Side-chain changes in a minibinder for queuine tRNA-ribosyltransferase accessory subunit 2

Our target was isoform 3 of queuine tRNA-ribosyltransferase accessory subunit 2, the noncatalytic partner in a tRNA-modifying enzyme. The site spanned strands and neighbouring helices rich in aromatic and aliphatic side chains, bordered by loops carrying charged residues.

The target sequence, possibly a single domain of the protein: MVCWQSVSVWSVAGRVEMTVSKFMAIQKALQPDWFQCLSDGEVSCKEATSIKRVRKSVDRSLLFLDNCLRLQEESEVLQKSVIIGVIEGGDVMEERLRSARETAKRPVGGFLLDGFQGNPTTLEARLRLLSSVTAELPEDKPRLISGVSRPDEVLECIERGVDLFESFFPYQVTERGCALTFSFDYQPNPEETLLQQNGTQEEIKCMDQIKKIETTGCNQEITSFEINLKEKKYQEDFNPLVRGCSCYCCKNHTRAYIHHLLVTNELLAGVLLMMHNFEHYFGFFHYIREALKSDKLAQLKELIHRQAS

The 64-residue minibinder we started from: MNLKEILMVFFVFKERVLKRAGKMSPTTKKFVKSIERMEELARKALKGDKEAEIELFKMKSFIR

The predicted pose of the binder on its target:
């Protein structure tokens, strides 16, 4: 019997069958400020899912939400946490819209757009679904997305109504021995721009083209927004990870030093890269916020798009 | 749960919500405030602040 009352979830101890009762008992014990509601998100991970299964995913997710909200009403402890509703529907537009409309009728604090990171659809198709879904959501509540991390894709999602990004991206870049190096200063200091134009601009363009060719071959995880410090060419590169970066790593250490730590399997490499990658990604989002305030998002988008591969 | 999962960070654009709707509900304000605190704690945790790391873990349920 397919259990309408449970879904499989992953924990540190492995796969666990989760009911609404168990789920809410855990939230009651943890007392988080907010939590993502229990949902049936398995459709979003699968290729060629039937419409019938997609409808069931939406129906089950709404049932879980209603049951979670009922249990929240019954508990003073649970009422202190904000419930985030989860929008399902795979890549079926009608089900995405139904999920959005129905979830929006419930007293949730925001919406998590689940399954937009999947590989079975093109980016263009995902962005069309995203635009249509956010158009159905209330204006005064935030829209979260998980698994969107590439700087160019982040900006596309922002234009389509996404407010928040849940991401492991700085950690994932660190784990592959890479550093984020993409530029997001769309209004550089005029004096610095002149100096760059005089001495180094042609070298930078050349290296970007060579890097793009190399990354289209066999390493599909590494983006044009990062460099792989395990590569031999960094062995005697005494520059910081990013010129002008104020993070601890860039102020104190060179690319060559990080390369050495990586090839000798020193744990300090991960610590330094994590500091840099997080600070760089926070810096990117700072520039997004400033661009939104000054109505200059198009300029930032153009800069990021030129760096995309 | 390992240390790596604690550093999951949300990026908040409260200005977009205010611009879009003109105001936020009390529930939405509480959520946004929590997210802003999480970003602050993530910066501290990356510098080795163990208290910030523990607090960050407690603010969000990581059950999906």
């Amino acid at each position: 019997m397919v259990c309408w009352q449970s879904v499989s979830v992953w924990s540190v101890a492995g796969r666990v069958e989760m009911t609404v009762s168990k789920f809410m008992a855990i939230q009651k014990a943890l007392q988080p400020d907010w939590f993502q509601c229990l949902s049936d998100g398995e459709v979003s991970c699968k290729e060629a899912t039937s419409i019938k299964r997609v409808r069931k995913s939406v129906d089950r997710s709404l049932l879980f939400l209603d049951n979670c909200l009922r249990l929240q009403e019954e508990s003073e402890v649970l009422q202190k946490s904000v419930i985030i509703g989860v929008i399902e529907g795979g890549d079926v537009m009608e089900e995405r819209l139904r999920s959005a409309r129905e979830t929006a009728k419930r007293p949730v604090g925001g919406f998590l757009l689940d399954g937009f990171q999947g590989n079975p659809t093109t980016l263009e198709a995902r962005l069309r679904l995203l635009s249509s879904v956010t158009a159905e959501l209330p204006e005064d509540k935030p829209r979260l997305i998980s698994g969107v991390s590439r700087p160019d894709e982040v900006l596309e999602c922002i234009e389509r109504g996404v407010d928040l990004f849940e991401s492991f991206f700085p950690y994932q870049v660190t784990e592959r021995g890479c550093a984020l190096t993409f530029s997001f200063d769309y209004q550089p200091n005029p004096e610095e721009t002149l100096l760059q134009q005089n001495g180094t601009q042609e070298e930078i363009k050349c290296m970007d083209q060579i890097k793009k060719i190399e990354t289209t071959g066999c390493n599909q995880e590494i983006t044009s927004f990062e460099i792989n410090l395990k590569e031999k060419k960094y062995q005697e590169d005494f520059n910081p990870l990013v010129r002008g970066c104020s993070c601890y790593c860039c102020k104190n250490h060179t690319r060559a030093y990080i390369h050495h730590l990586l090839v000798t399997n020193e744990l300090l490499a991960g610590v330094l890269l994590m500091m840099h990658n997080f600070e760089h990604y926070f810096g990117f989002f700072h520039y997004i916020r400033e661009a939104l305030k000054s109505d200059k998002l198009a300029q930032l988008k153009e800069l990021i798009h030129r760096q995309a591969s | 749960m390992n240390l790596k999962e604690i550093l999951m960070v949300f990026f908040v654009f409260k200005e977009r919500v205010l611009k879009r709707a003109g105001k936020m509900s009390p529930t939405t304000k509480k959520f946004v405030k929590s997210i802003e605190r999480m970003e602050e704690l993530a910066r501290k945790a990356l510098k080795g602040d163990k208290e910030a790391e523990i607090e960050l873990f407690k603010m969000k349920s990581f059950i999906r």

All the structures and binding outcomes here were computed, and none was measured. Each trial made its replacements in the parent sequence, meaning the best design up to that point.

1. The predicted binding call for I35M with M38I was no change. Both positions sat in the binder's third helix, against target Trp34. Met35 kept that contact and also reached target Leu164, while Ile38 had no lasting partner. Exchanging these similarly sized hydrophobic residues seemed tolerable, and the starting design remained the parent sequence.

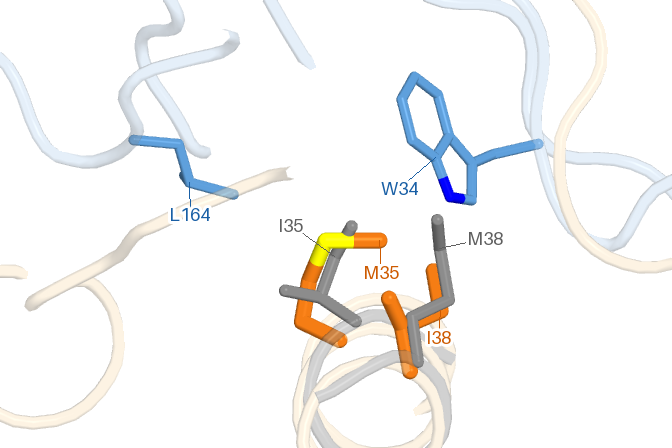
I35M and M38I beside target Trp34 and Leu164, with old side chains in gray, new ones in orange and target residues in blue. These views use one predicted model apiece and draw its polar contacts as dashes; the description keeps to bonds found in a majority of the models.

2. Checked in silico, F10I with V12I looked like an upgrade. In the loop after the binder's first helix, Ile10 kept the phenylalanine's contacts with target Trp34 and Glu166 and added Leu164. Binder Ile12 lay against target Leu164, as the valine had, and its backbone gained a hydrogen bond to target Arg289. Branched aliphatic side chains may have seated the loop better, although neither replacement was tested alone. Both were carried forward in the new parent sequence.

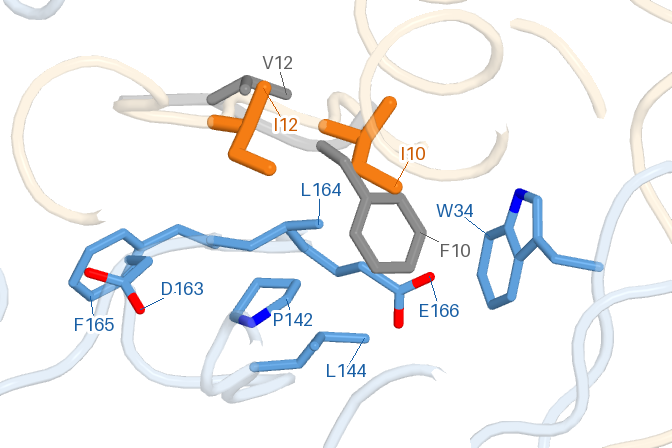
F10I and V12I among target residues including Trp34, Leu164 and Glu166.

3. With I12V and I35V introduced, binding was predicted to stay about the same. Binder Val12 retained the contact with target Leu164 and the backbone bond to Arg289, and binder Val35 still met target Trp34 and Leu164. Each position could apparently spare a carbon, and the parent sequence stood.

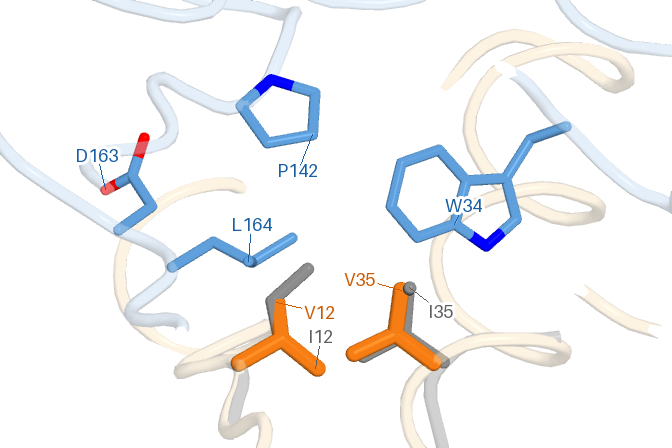
I12V and I35V near target Trp34, Pro142, Asp163 and Leu164.

4. The combination of F13A, R16K and I63V seemed to hurt predicted binding. The binder's loop residue Phe13 had occupied a hydrophobic pocket lined by target Ile158, Phe165, Phe285, Ile288 and Leu292, whereas alanine only grazed Asp163. In the binder's second helix, Arg16 had formed a salt bridge with target Asp163 and a hydrogen bond to the Ile158 backbone, and lysine kept neither. At the binder's tail, Val63 held target Phe23 but lost Ile26. Any of these losses could have contributed, and the parent sequence was kept.

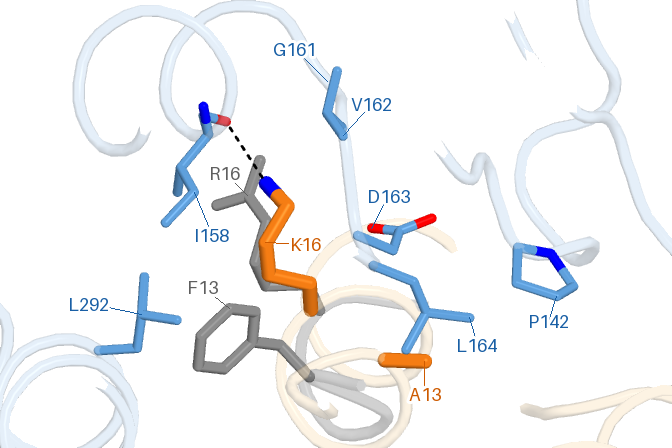
F13A and R16K with target residues including Ile158, Asp163 and Leu292.

5. For L7A, F11S and I12V, the computed binding call was no change. In the binder's first helix, Ala7 lost the leucine's reach to target Tyr171, Met274 and Phe278. Binder Ser11 gave up the phenylalanine's contacts with target Tyr281, Phe282 and Phe285, along with its backbone bond to Phe165. But the pose shifted: Ser11 now hydrogen-bonded to the backbone of target Asp163, and binder Val12 moved into the pocket around target Ile158 and Leu292. That rearrangement may have compensated. The parent sequence did not change.

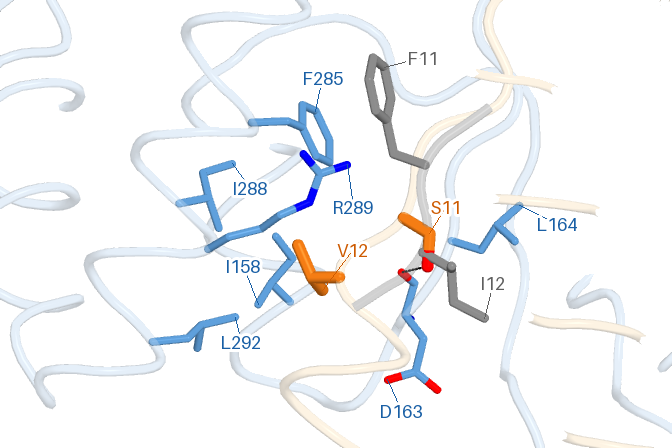
I12V and F11S with target residues including Ile158, Asp163, Phe285 and Leu292.

6. In silico, R20Y, S34H and E39Y looked like a large downgrade. Arg20, in the binder's second helix, had hydrogen-bonded to the backbones of target Glu139 and Lys141 and paired with Asp163. Tyrosine, lacking arginine's charge and spread of donors, merely rested against Glu139. In the binder's third helix, His34 lost the serine's hydrogen bond to target Asp33, and Tyr39 traded a salt bridge with target Arg289 for contact with Phe282. The binder moved, plausibly because these polar anchors were gone, and nothing was carried forward.

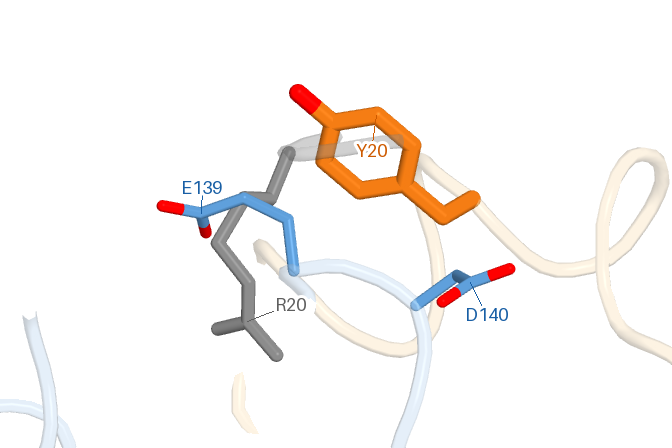
R20Y near target Glu139 and Asp140, with the old binder overlaid on the new pose.

7. With M8L, V9Y and A21Y introduced, binding was expected to weaken. Binder Val9 had bonded to target Ser167, backbone to backbone, and touched Phe278 and Phe282. Binder Leu8 took over those contacts, abandoning the methionine's place by target Phe168, while Tyr9 turned toward target Trp34 and Glu166. In the binder's second helix, Tyr21 lost the alanine's fit against target Glu139 and Asp140. The rings may have been too bulky for the original arrangement, and the parent sequence stayed.

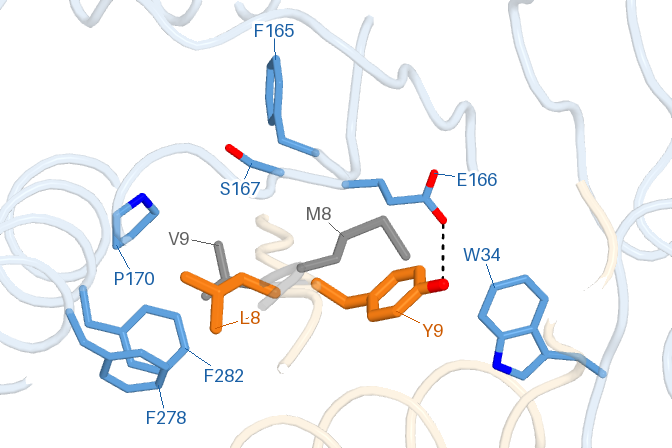
V9Y and M8L near target Trp34, Glu166, Ser167 and Phe278, with the old binder overlaid on the new pose.

8. The pair V9E and F13P seemed to hurt modelled binding. Binder Glu9 lost the valine's aromatic neighbours and its backbone bond to target Ser167, perhaps because a charge suited that greasy surface poorly. Binder Pro13 touched target Leu164 in place of the hydrophobic pocket. The backbone bond to target Asp163 disappeared too, consistent with proline's rigid ring and missing amide hydrogen. Neither replacement was kept.

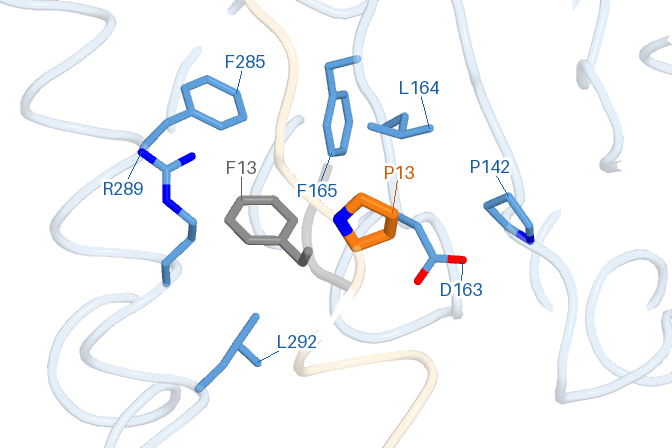
F13P with target residues including Asp163, Leu164 and Phe285.

9. The predicted call for V9Q, F11W and L46M was a loss of binding. Binder Gln9 left the valine's place by target Phe278 and Phe282 to hydrogen-bond with Glu166. Binder Trp11 lay by target Pro142 and Leu164, away from the aromatic cluster that had held phenylalanine, and the backbone bond to target Phe165 passed to binder Ile10. This suggested a loop slipping out of register. In the binder's third helix, Met46 kept target Phe278 but exchanged Phe282 for Met274. The parent sequence was retained.

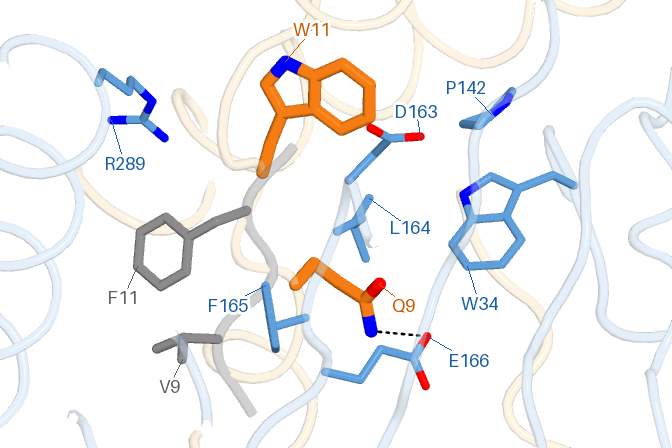
V9Q and F11W with target residues including Trp34, Pro142, Leu164 and Glu166.

10. Checked in silico, K4G, I12V and F13L looked like an upgrade. Binder Leu13 occupied the same hydrophobic pocket as phenylalanine and kept the backbone bond to target Asp163, though it no longer leaned on Arg289. Binder Val12 preserved the isoleucine's contacts, and position 4, in the first helix, only brushed the target as either lysine or glycine. Nearby, binder Leu3 gained target Met274, while binder Glu5 and Met8 gained target Tyr171. A better pocket fit or a resettled helix might have helped, but the contacts could not settle which. This variant became the parent sequence.

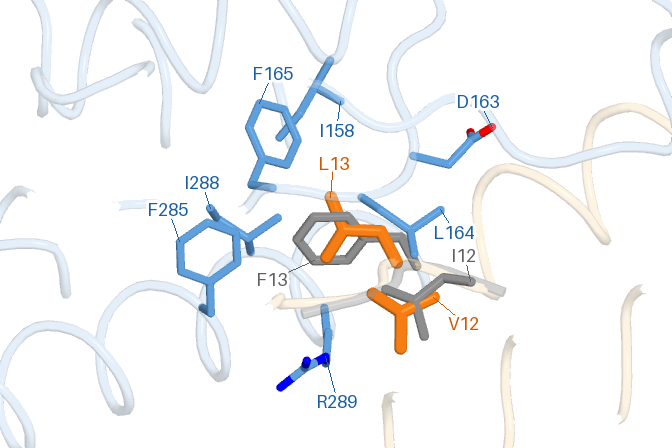
F13L and I12V with target residues including Ile158, Phe165, Phe285 and Ile288.

11. With L7A, F11S and I35A introduced, binding was predicted to weaken. The pose changed as binder Ala7 left target Met274 and Phe278 and binder Ser11 left the aromatic cluster. Binder Ala35 lost target Trp34 and scarcely reached Leu164. Since L7A and F11S had been tolerated in trial 5, shrinking position 35 was a reasonable suspect, but the different parent sequence prevented a clean comparison. The replacements were dropped.

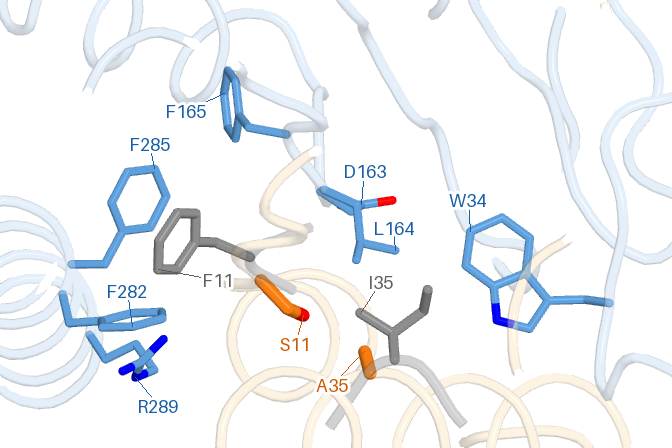
F11S and I35A with target residues including Trp34, Leu164 and Phe282.

12. Together, F31H and S34K seemed to hurt predicted binding severely. Phe31, in the binder's third helix, had nestled among target Trp34, Val82, Ile84, Pro142 and Leu164. The smaller, more polar histidine kept only Trp34 and Val82. Binder Lys34 replaced the serine's hydrogen bond to target Asp33 with a salt bridge. Lost hydrophobic burial was a likely cause, although losing the small serine may also have mattered. The parent sequence stood.

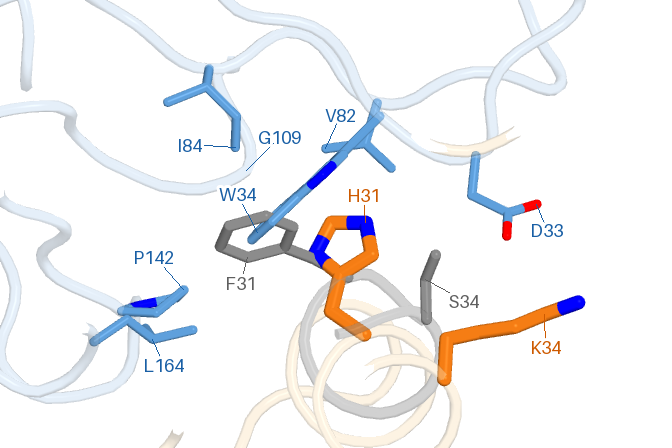
F31H and S34K with target residues including Asp33, Trp34, Val82 and Ile84.

13. The computed binding call for E15Y with A21R was a large loss. In the binder's second helix, Glu15 had lain against target Lys293, whereas tyrosine only skimmed Leu292. Binder Arg21 lost the alanine's contacts with target Glu139 and Asp140 despite its complementary charge, and the pose shifted. As in trial 7, position 21 may have lacked room for a large side chain. Neither replacement went forward.

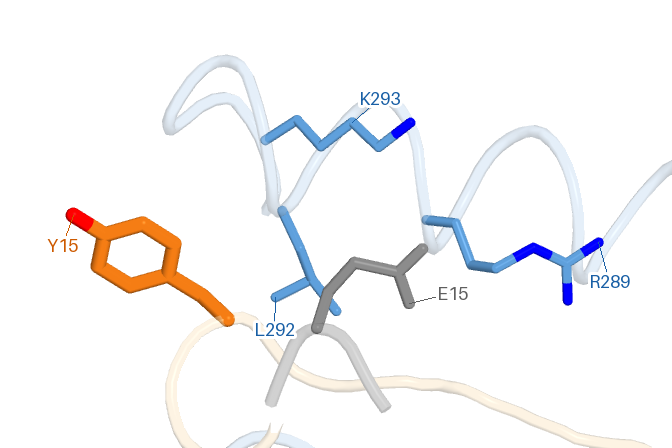
E15Y beside target Arg289, Leu292 and Lys293.

14. In silico, L7V, K19A and I35G looked like a downgrade. Binder Val7 met target Phe168 and Tyr171 in place of Met274 and Phe278. In the binder's second helix, Ala19 lost the lysine's salt bridge to target Asp295. Binder Gly35 had no side chain to offer target Trp34 and Leu164, and may also have loosened its own helix. These effects could not be separated, and the parent sequence was kept.

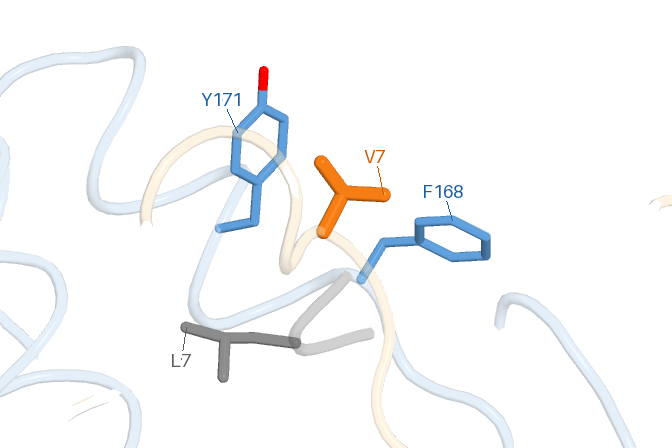
L7V near target Phe168 and Tyr171, with the old binder overlaid on the new pose.

The best design overall came from trial 10 and was predicted to bind far better than the start. Position 12 had returned to valine, leaving K4G, F10I and F13L as the net replacements.

Its sequence: MNLGEILMVIFVLKERVLKRAGKMSPTTKKFVKSIERMEELARKALKGDKEAEIELFKMKSFIR

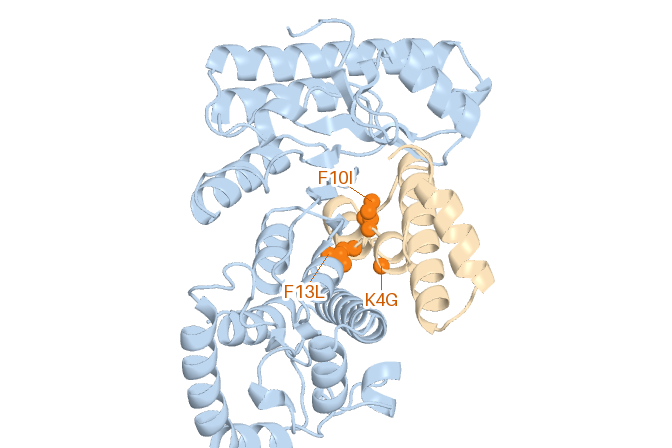
The whole final complex, with the target in pale blue, the binder in pale orange and side chains that differ from the start as orange spheres.

So what did this target want from a binder? The predictions favored a hydrophobic loop whose backbone paired with target Asp163 and Phe165. That loop placed isoleucine at position 10 by target Trp34, phenylalanine at 11 in the aromatic cluster, valine or isoleucine at 12, and leucine at 13 in the pocket by target Ile158. On the binder's third helix, they favored Phe31 and a hydrophobic residue at least as large as valine at 35. Around this core, the best design kept Arg16, Lys19, Arg20, Ser34 and Glu39 for hydrogen bonds or salt bridges, and a small Ala21.

Because the replacements came in groups, the cautions remained inferences. The predictions argued against polar or bulky residues at binder position 9, alanine or proline at 13, large side chains at 21, histidine at 31, alanine or glycine at 35, and trading the polar anchors for aromatic rings.